# Substitutions in a minibinder against a DUF5085 protein

The target was a DUF5085 domain-containing protein from Bacillales, possibly a single domain of the full protein. Its site combined helices, strands and loops, with hydrophobic patches bordered by acidic side chains.

Target sequence: MVNPKDSIKYTSVVSRKYYFYYKDLEQHLSDFMSDVFKLKATIKGPLFYSINNIPLDEKMHAEFFIPIQEDYLDVTEDMHFHSYFCIDRMISTCDLADYEASTETSYGELLHYMESNYLRQTTPIFHIVSGDRTLPYLFIKIGVSAQSAEEIWL

Starting minibinder, 72 residues: MKLTKEEIIDILENYDLDSLFIDVKGKTITFLQFEKYAKEFLDELSPKNKRKAKRVLKIRKKVPRVVFKLFL

A model of the two together, with the target as the first chain:
């Protein structure tokens, strides 16, 4: 189930970091997409997002990403335009269900794989929203590197 | 480095984070390790930190569902 050799590679990606209470996630995600459309961008790939912290007191730090067709976009100060967004050396799972238990299982599989293969996590956990209403799925990807000798021993 | 049970409990009781990694007294763990340890040692935490850990675990489970709802 774990893909041992995966990556995230897109050109022309718009992103924005968000700091919010979890209850407001839906609003912020909608606002992000609305702002991208207001900039006259044409979507060319999936929405993906990272969770950059453990949400203490329900305050989340997240970053939303969307690939666009345009080779340049004059973004607002709080948005970022990436000519090339690339993370090599990732492991991943595919979650075919949108139920809470499926995500927990996927995270556990990734952690078990890293422990069993002497890998350490080097990036936040990325979630790539894929499929359609008929066959929705989520890729869960994390960047990895080999553990050092000290890490393996202890 | 392998963490002892006491070190793990200390991390779960004293974390304060803005980043991917939790660093307490020079010991670090990742998001995935936090979820594993929080589940494993939940009943050994103070009432305050037990409630916090439960909320974190619940929020992490719900995020993908909300995103699916909005974008699929």
């Amino acid at each position: 189930m774990v893909n041992p050799k995966d990556s995230i590679k897109y050109t022309s990606v718009v992103s924005r970091k968000y700091y919010f209470y979890y209850k407001d996630l839906e609003q912020h995600l909608s606002d992000f997409m609305s702002d991208v459309f207001k900039l006259k961008a044409t979507i060319k790939g999936p929405l993906f997002y990272s969770i950059n912290n453990i949400p203490l007191d329900e305050k989340m730090h997240a970053e939303f990403f969307i690939p666009i067709q345009e080779d340049y976009l004059d973004v607002t100060e709080d948005m970022h335009f990436h000519s090339y967004f690339c993370i090599d050396r990732m492991i991943s799972t595919c979650d075919l269900a949108d139920y809470e238990a499926s995500t927990e299982t996927s995270y556990g599989e990734l952690l078990h794989y890293m422990e069993s293969n002497y890998l350490r996590q080097t990036t936040p956990i990325f979630h790539i929203v894929s499929g359609d209403r008929t066959l929705p799925y989520l890729f869960i990807k994390i960047g990895v590197s080999a553990q050092s000798a000290e890490e393996i021993w202890l | 480095m392998k963490l002892t049970k006491e070190e793990i409990i200390d991390i779960l009781e004293n974390y304060d984070l803005d980043s991917l990694f939790i660093d307490v007294k020079g010991k670090t763990i990742t998001f995935l390790q936090f979820e594993k340890y929080a589940k494993e040692f939940l009943d050994e935490l103070s009432p305050k930190n037990k409630r916090k850990a439960k909320r974190v675990l619940k929020i992490r489970k719900k995020v993908p569902r909300v995103v699916f709802k909005l974008f699929l």

All structures and binding effects described here were computed, and none was measured. Each design was made from and compared with the parent, the leading sequence at that point.

## 1. Leu57 to Ile

Changing binder Leu57 to Ile gave a predicted gain. Neither side chain, in the third helix, made lasting contact with the target, so the effect was presumably indirect. Elsewhere, binder Phe21 settled against target Gln121 and Thr122, while binder Tyr15 left target Leu56. This design became the parent.

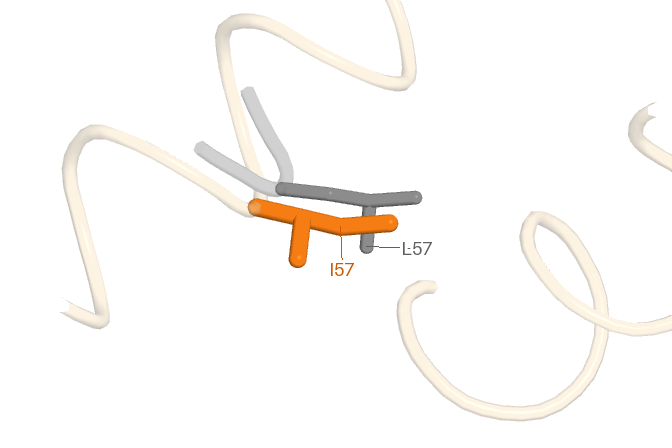
Binder Leu57 to Ile, with the old side chain gray and the new one orange; target residues, blue in the close-ups, are too distant to appear here. Throughout, dashed lines are the polar contacts of just the one model drawn; the text counts only contacts that most of the models share.

## 2. Leu17 to Ser, Ser19 to Glu and Arg60 to Phe

Computed binding went up when binder Leu17 became Ser, Ser19 became Glu and Arg60 became Phe. In the binder's loop, Ser17 kept a backbone hydrogen bond to target Asn53, and Glu19 formed a new one with the backbone of target Ile54. In the third helix, Phe60 gave up arginine's hydrogen bond to target Thr103 but still lay against target Tyr107, a suitable aromatic partner. No single substitution could be credited, and all three were carried forward.

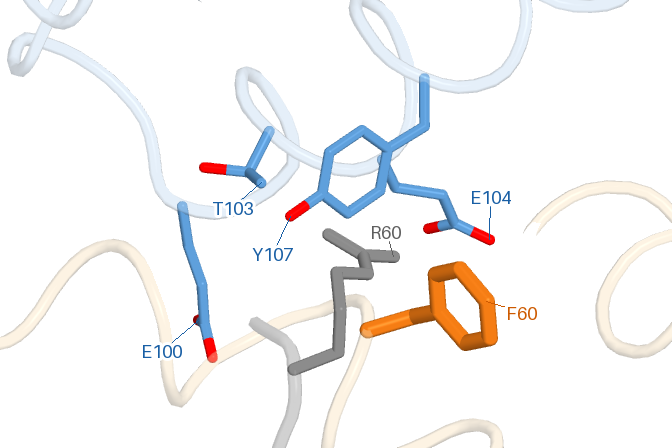
Binder Arg60 to Phe, with target Glu100, Thr103, Glu104 and Tyr107.

## 3. Gly26 to Val

Binder Gly26 to Val was predicted to be strongly deleterious. Glycine, in a loop, had only grazed target Leu154, whereas valine met both that residue and target Glu150. However, binder Phe21 lost target Gln121 and Thr122. The loop may have needed a backbone shape that glycine adopts easily and branched valine does not.

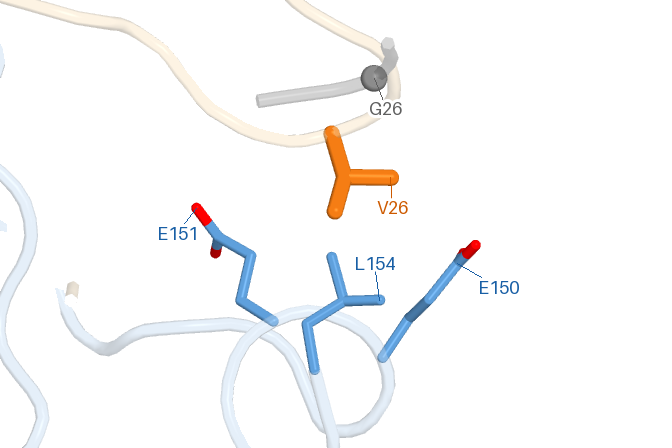
Binder Gly26 to Val, with the old binder overlaid on the new pose, near target Glu150, Glu151 and Leu154.

## 4. Glu35 to Arg

With Glu35 changed to Arg, the binder was expected to be stronger. The glutamate, in the second helix, had placed its negative charge near target Glu104. Arginine instead hydrogen-bonded to that residue's backbone and rested against target Tyr107. Relief of charge repulsion probably contributed, and Arg35 joined the parent.

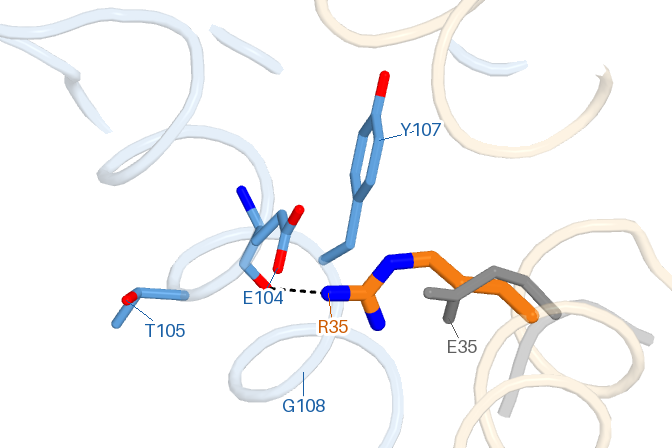
Binder Glu35 to Arg, with target Glu104, Thr105, Tyr107 and Gly108.

## 5. Leu72 to Met

Replacing the binder's last residue, Leu72, with Met brought a predicted loss. Leucine had nestled against target Val129, Asp132 and Pro136, with a backbone hydrogen bond to target Arg133. Methionine touched only Arg133 and lacked that bond, suggesting that the more flexible side chain anchored the chain end less well.

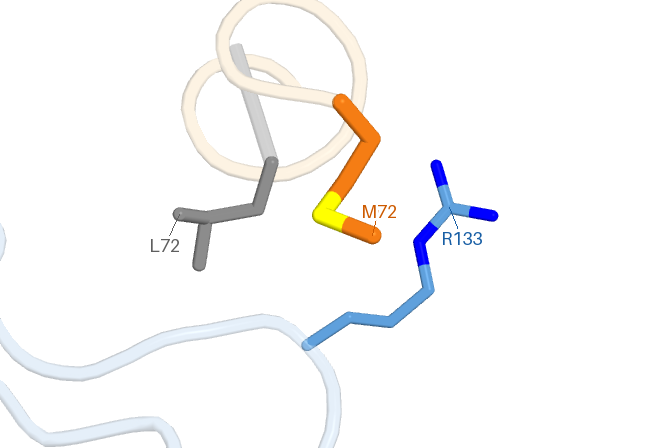
Binder Leu72 to Met, with the old binder overlaid on the new pose, beside target Arg133.

## 6. Arg55 to Ile

Binder Arg55 to Ile was predicted to destabilize the complex. From the third helix, arginine had formed a salt bridge with target Glu58. Isoleucine still touched Glu58 and also reached target Tyr22, but this extra packing apparently could not replace the charge pair.

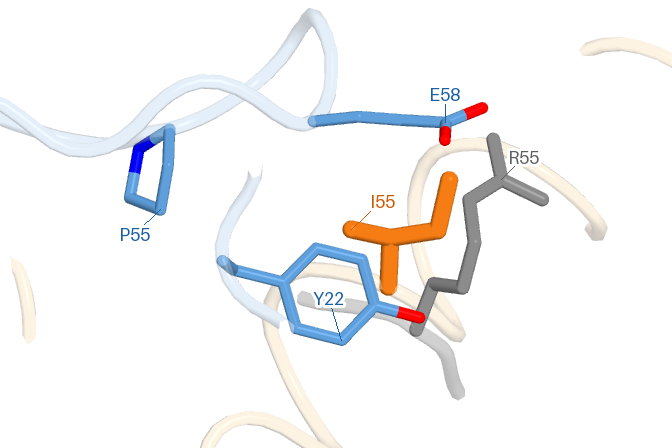
Binder Arg55 to Ile, with target Tyr22, Pro55 and Glu58.

## 7. Lys52 to Tyr

Computed binding fell sharply when binder Lys52, in the third helix, became Tyr. Lysine had leaned on target Leu56, which the stiffer tyrosine hardly reached. Farther away, binder Phe31 lost target Tyr107 and binder Lys62 lost target Tyr22. The small local change did not by itself explain so large a drop.

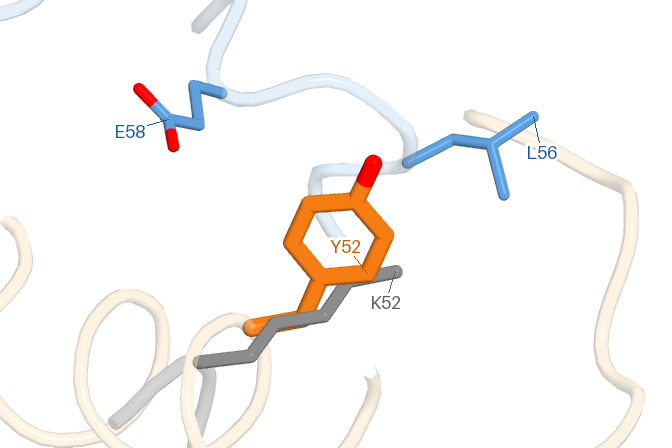
Binder Lys52 to Tyr, with target Leu56 and Glu58.

## 8. Phe21 to Met

Binder Phe21 to Met was predicted to be neutral. The loop phenylalanine had rested against target Gln121, and methionine only brushed it. Contact between a ring and this polar side chain seemed to contribute little. The parent kept Phe21.

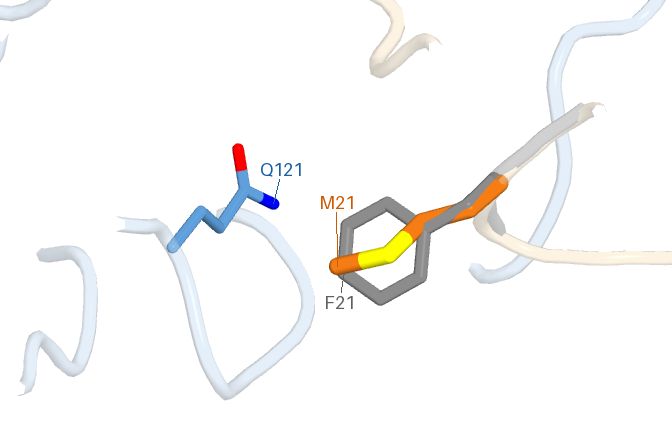
Binder Phe21 to Met, beside target Gln121.

## 9. Lys69 to Tyr

Exchanging Lys69 for Tyr gave what was expected to be a weaker binder. Near the end of the third helix, lysine had made a salt bridge with target Glu26. Uncharged tyrosine lost it and only skimmed target Asp98, so a positive charge probably suited these acidic surroundings better.

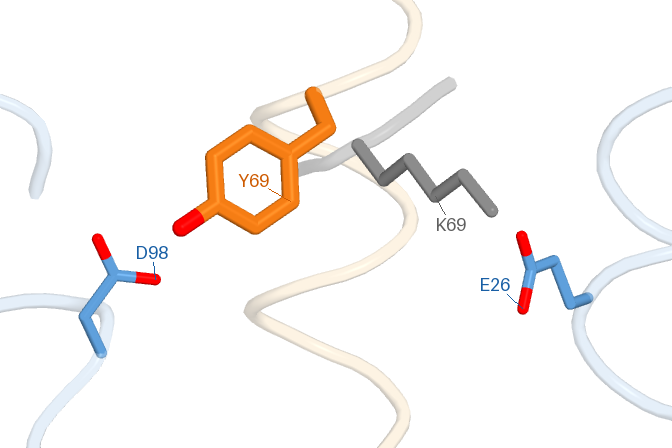
Binder Lys69 to Tyr, with target Glu26 and Asp98.

## 10. Asp18 to Gln

Computed binding went down with binder Asp18 changed to Gln. The loop aspartate had hydrogen-bonded to target His61. Glutamine kept that bond and added others to target Tyr19 and Asp57, so the local contacts did not explain the result. Elsewhere, binder Phe60 lost target Pro55 and binder Arg35 lost its bond to target Glu104, perhaps because the longer side chain shifted the fit.

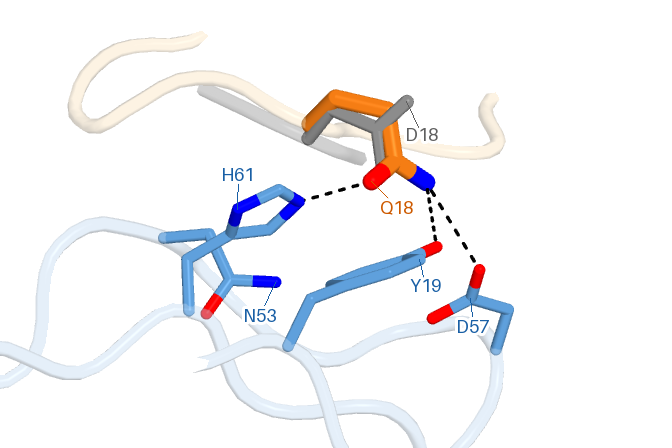
Binder Asp18 to Gln, with target Tyr19, Asn53, Asp57 and His61.

## 11. Glu19 to Val, Leu20 to Ser and Arg35 to His

Together, binder Glu19 to Val, Leu20 to Ser and Arg35 to His produced a large predicted loss. Binder positions 19 and 20 lost their backbone pairing with target Ile54 and Asn52, and Ser20 lacked leucine's contact with target Pro124. His35 still touched target Glu104 and Tyr107, but without arginine's hydrogen bond. Loosening of the binder's loop was a plausible cause, although the three effects could not be separated.

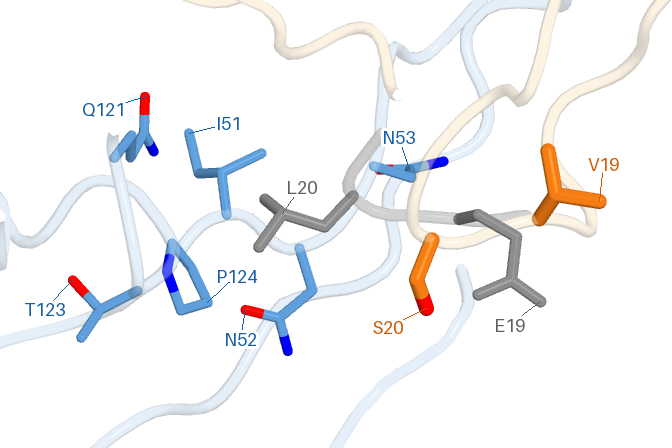
Binder Leu20 to Ser and Glu19 to Val, with target Ile51, Asn52, Asn53, Gln121, Thr123 and Pro124.

## 12. Phe31 to Tyr

Binder Phe31 to Tyr left computed binding about where it was. Both rings, projecting from the second helix, contacted target Ile54 and Tyr107, and the added hydroxyl found no partner. Binder Arg35 lost its hydrogen bond to target Glu104 here too, so that bond alone was unlikely to explain the earlier setbacks. Phe31 was retained.

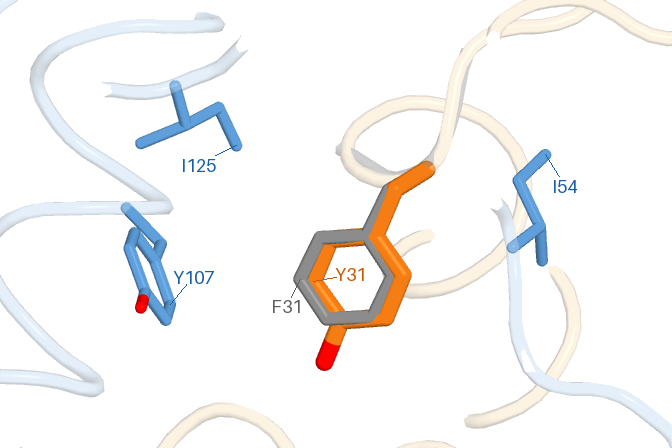
Binder Phe31 to Tyr, with target Ile54, Tyr107 and Ile125.

## 13. Phe31 to Arg

Changing binder Phe31 to Arg was predicted to destabilize the complex severely. Arginine kept contact with target Ile54 and hydrogen-bonded to the backbones of target Ile51 and Asn53, but abandoned target Tyr107. Binder Glu19 also lost its backbone pairing with target Ile54. Since tyrosine had been tolerated, this hydrophobic spot appeared to prefer an aromatic ring to a charge.

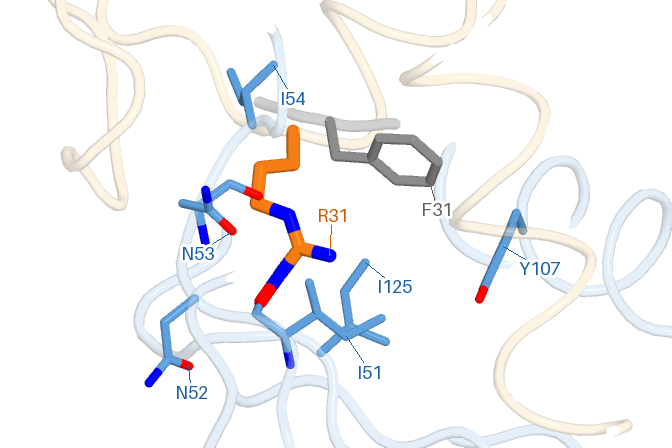
Binder Phe31 to Arg, with target Ile51, Asn52, Asn53, Ile54, Tyr107 and Ile125.

## 14. Phe71 to Trp

Binder Phe71 to Trp was predicted to be beneficial. At the end of the third helix, phenylalanine had occupied a pocket lined by target Met33, Leu47 and Ile66. Tryptophan kept these partners and extended to target Ile43 and Val129, probably filling the hydrophobic space more completely. This design became the parent.

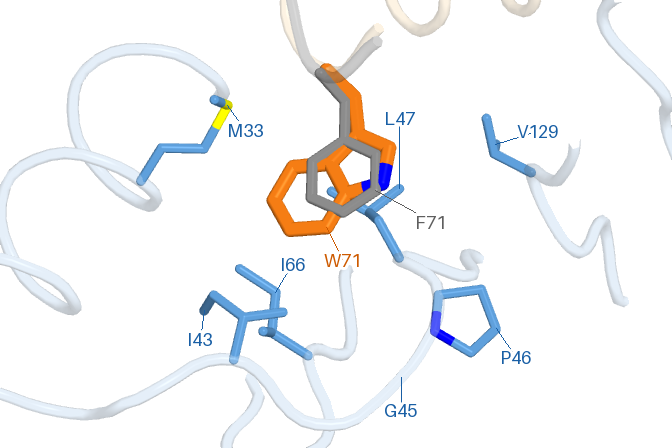
Binder Phe71 to Trp, with target Met33, Ile43, Leu47, Ile66 and Val129.

## 15. Val63 to Ala

Shortening binder Val63 to Ala made no clear difference to computed binding. Valine, midway along the third helix, had touched target Tyr22, Leu25, Tyr49 and Met60, while alanine retained only Tyr49. The contacts did not explain this tolerance, though alanine's preference for helices may have compensated. The parent kept Val63.

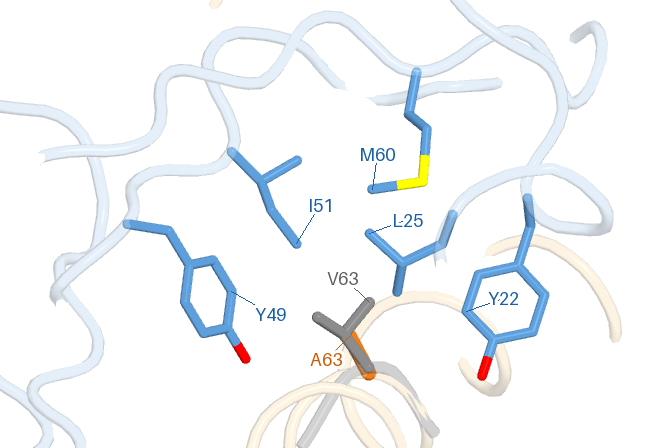
Binder Val63 to Ala, with target Tyr22, Leu25, Tyr49, Ile51 and Met60.

## 16. Val56 to Ile

Binder Val56 to Ile brought neither a predicted gain nor a loss. Both branched side chains reached from the third helix to target Pro55 and Leu56. The extra carbon met no new partner, and the substitution was not adopted.

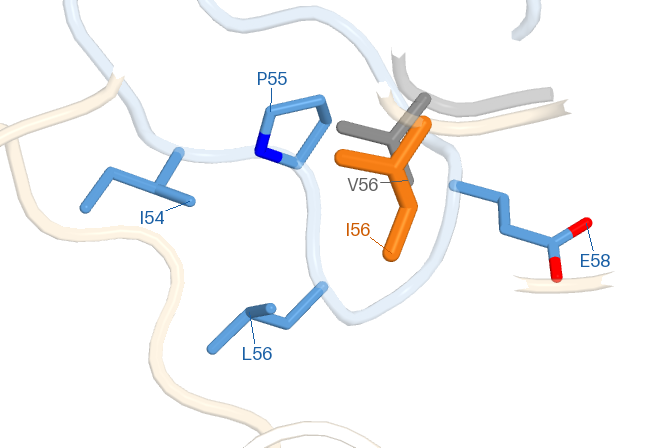
Binder Val56 to Ile, with target Ile54, Pro55, Leu56 and Glu58.

## 17. Asp18 to Gly

The predicted effect of binder Asp18 to Gly was neutral. In the current parent, aspartate hydrogen-bonded to target Tyr19, whereas glycine only grazed target Asn53 and His61. Neighboring binder Ser17 gained a bond to target Asp57. Taken with the glutamine result, this suggested that side-chain hydrogen bonds from position 18 were worth little. Asp18 stayed.

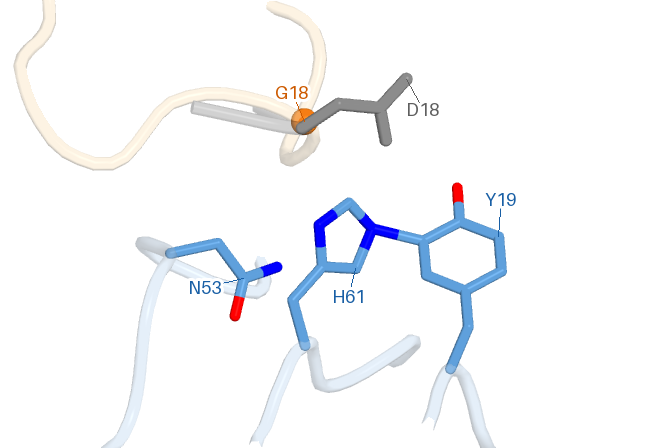
Binder Asp18 to Gly, with target Tyr19, Asn53 and His61.

## 18. Leu32 to Val, Val63 to His and Trp71 to Met

Combining Leu32 to Val, Val63 to His and Trp71 to Met was expected to make a much weaker binder. Val32, in the second helix, kept leucine's contacts with target Tyr107, Leu111 and Ile125. His63 hydrogen-bonded to target Tyr49 but lost target Tyr22, Leu25 and Met60, while Met71 no longer reached target Ile43 or Ile66. Because alanine at 63 had shed the same partners harmlessly, histidine's bulk and polarity or the underfilled pocket at 71 seemed likelier causes, though no substitution was isolated.

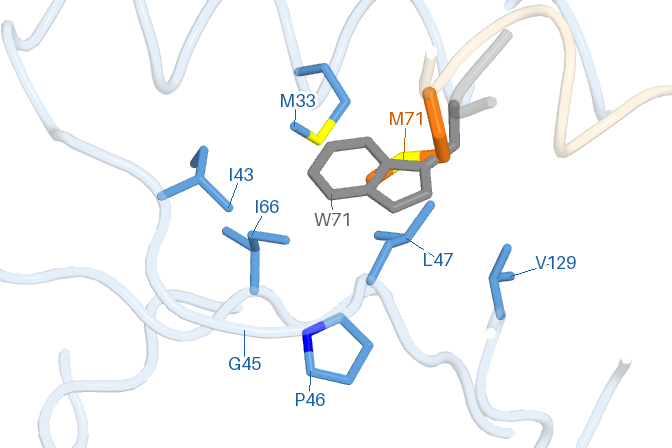
Binder Trp71 to Met, with target Met33, Ile43, Leu47, Ile66 and Val129.

## The final design and what the target favored

Design 14 was the best overall, with a large predicted gain over the start and a confidently modelled interface. It carried Leu17 to Ser, Ser19 to Glu, Glu35 to Arg, Leu57 to Ile, Arg60 to Phe and Phe71 to Trp.

Final sequence: MKLTKEEIIDILENYDSDELFIDVKGKTITFLQFRKYAKEFLDELSPKNKRKAKRVIKIFKKVPRVVFKLWL

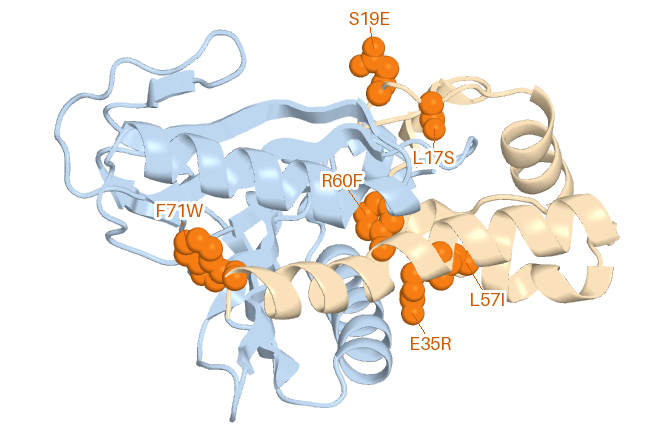
The final complex, with the target pale blue, the binder pale orange and the side chains that differ from the start as orange spheres.

The predictions favored hydrophobic anchors of suitable shape: Trp at binder position 71 in the pocket around target Met33 and Leu47, Leu at 72 against target Val129 and Pro136, and Phe or Tyr at 31 against target Ile54 and Tyr107. Binder Leu32, Phe60, Val67 and Phe68 extended the nonpolar interface, but were not tested individually.

Around these anchors, the predictions favored positive charge, with binder Arg35, Arg55 and Lys69 facing target Glu104, Glu58 and Glu26. They also favored keeping binder Gly26 and Lys52, and the binder's loop near Leu20 paired with the backbone around target Asn52. Binder positions 18, 21, 56 and 63 tolerated Gly, Met, Ile and Ala, respectively.

The computed results argued against arginine in the aromatic site at binder position 31, an acid facing target Glu104, branching at binder position 26, and trading salt bridges for uncharged side chains. Extra hydrogen bonds alone were no guarantee of a predicted gain.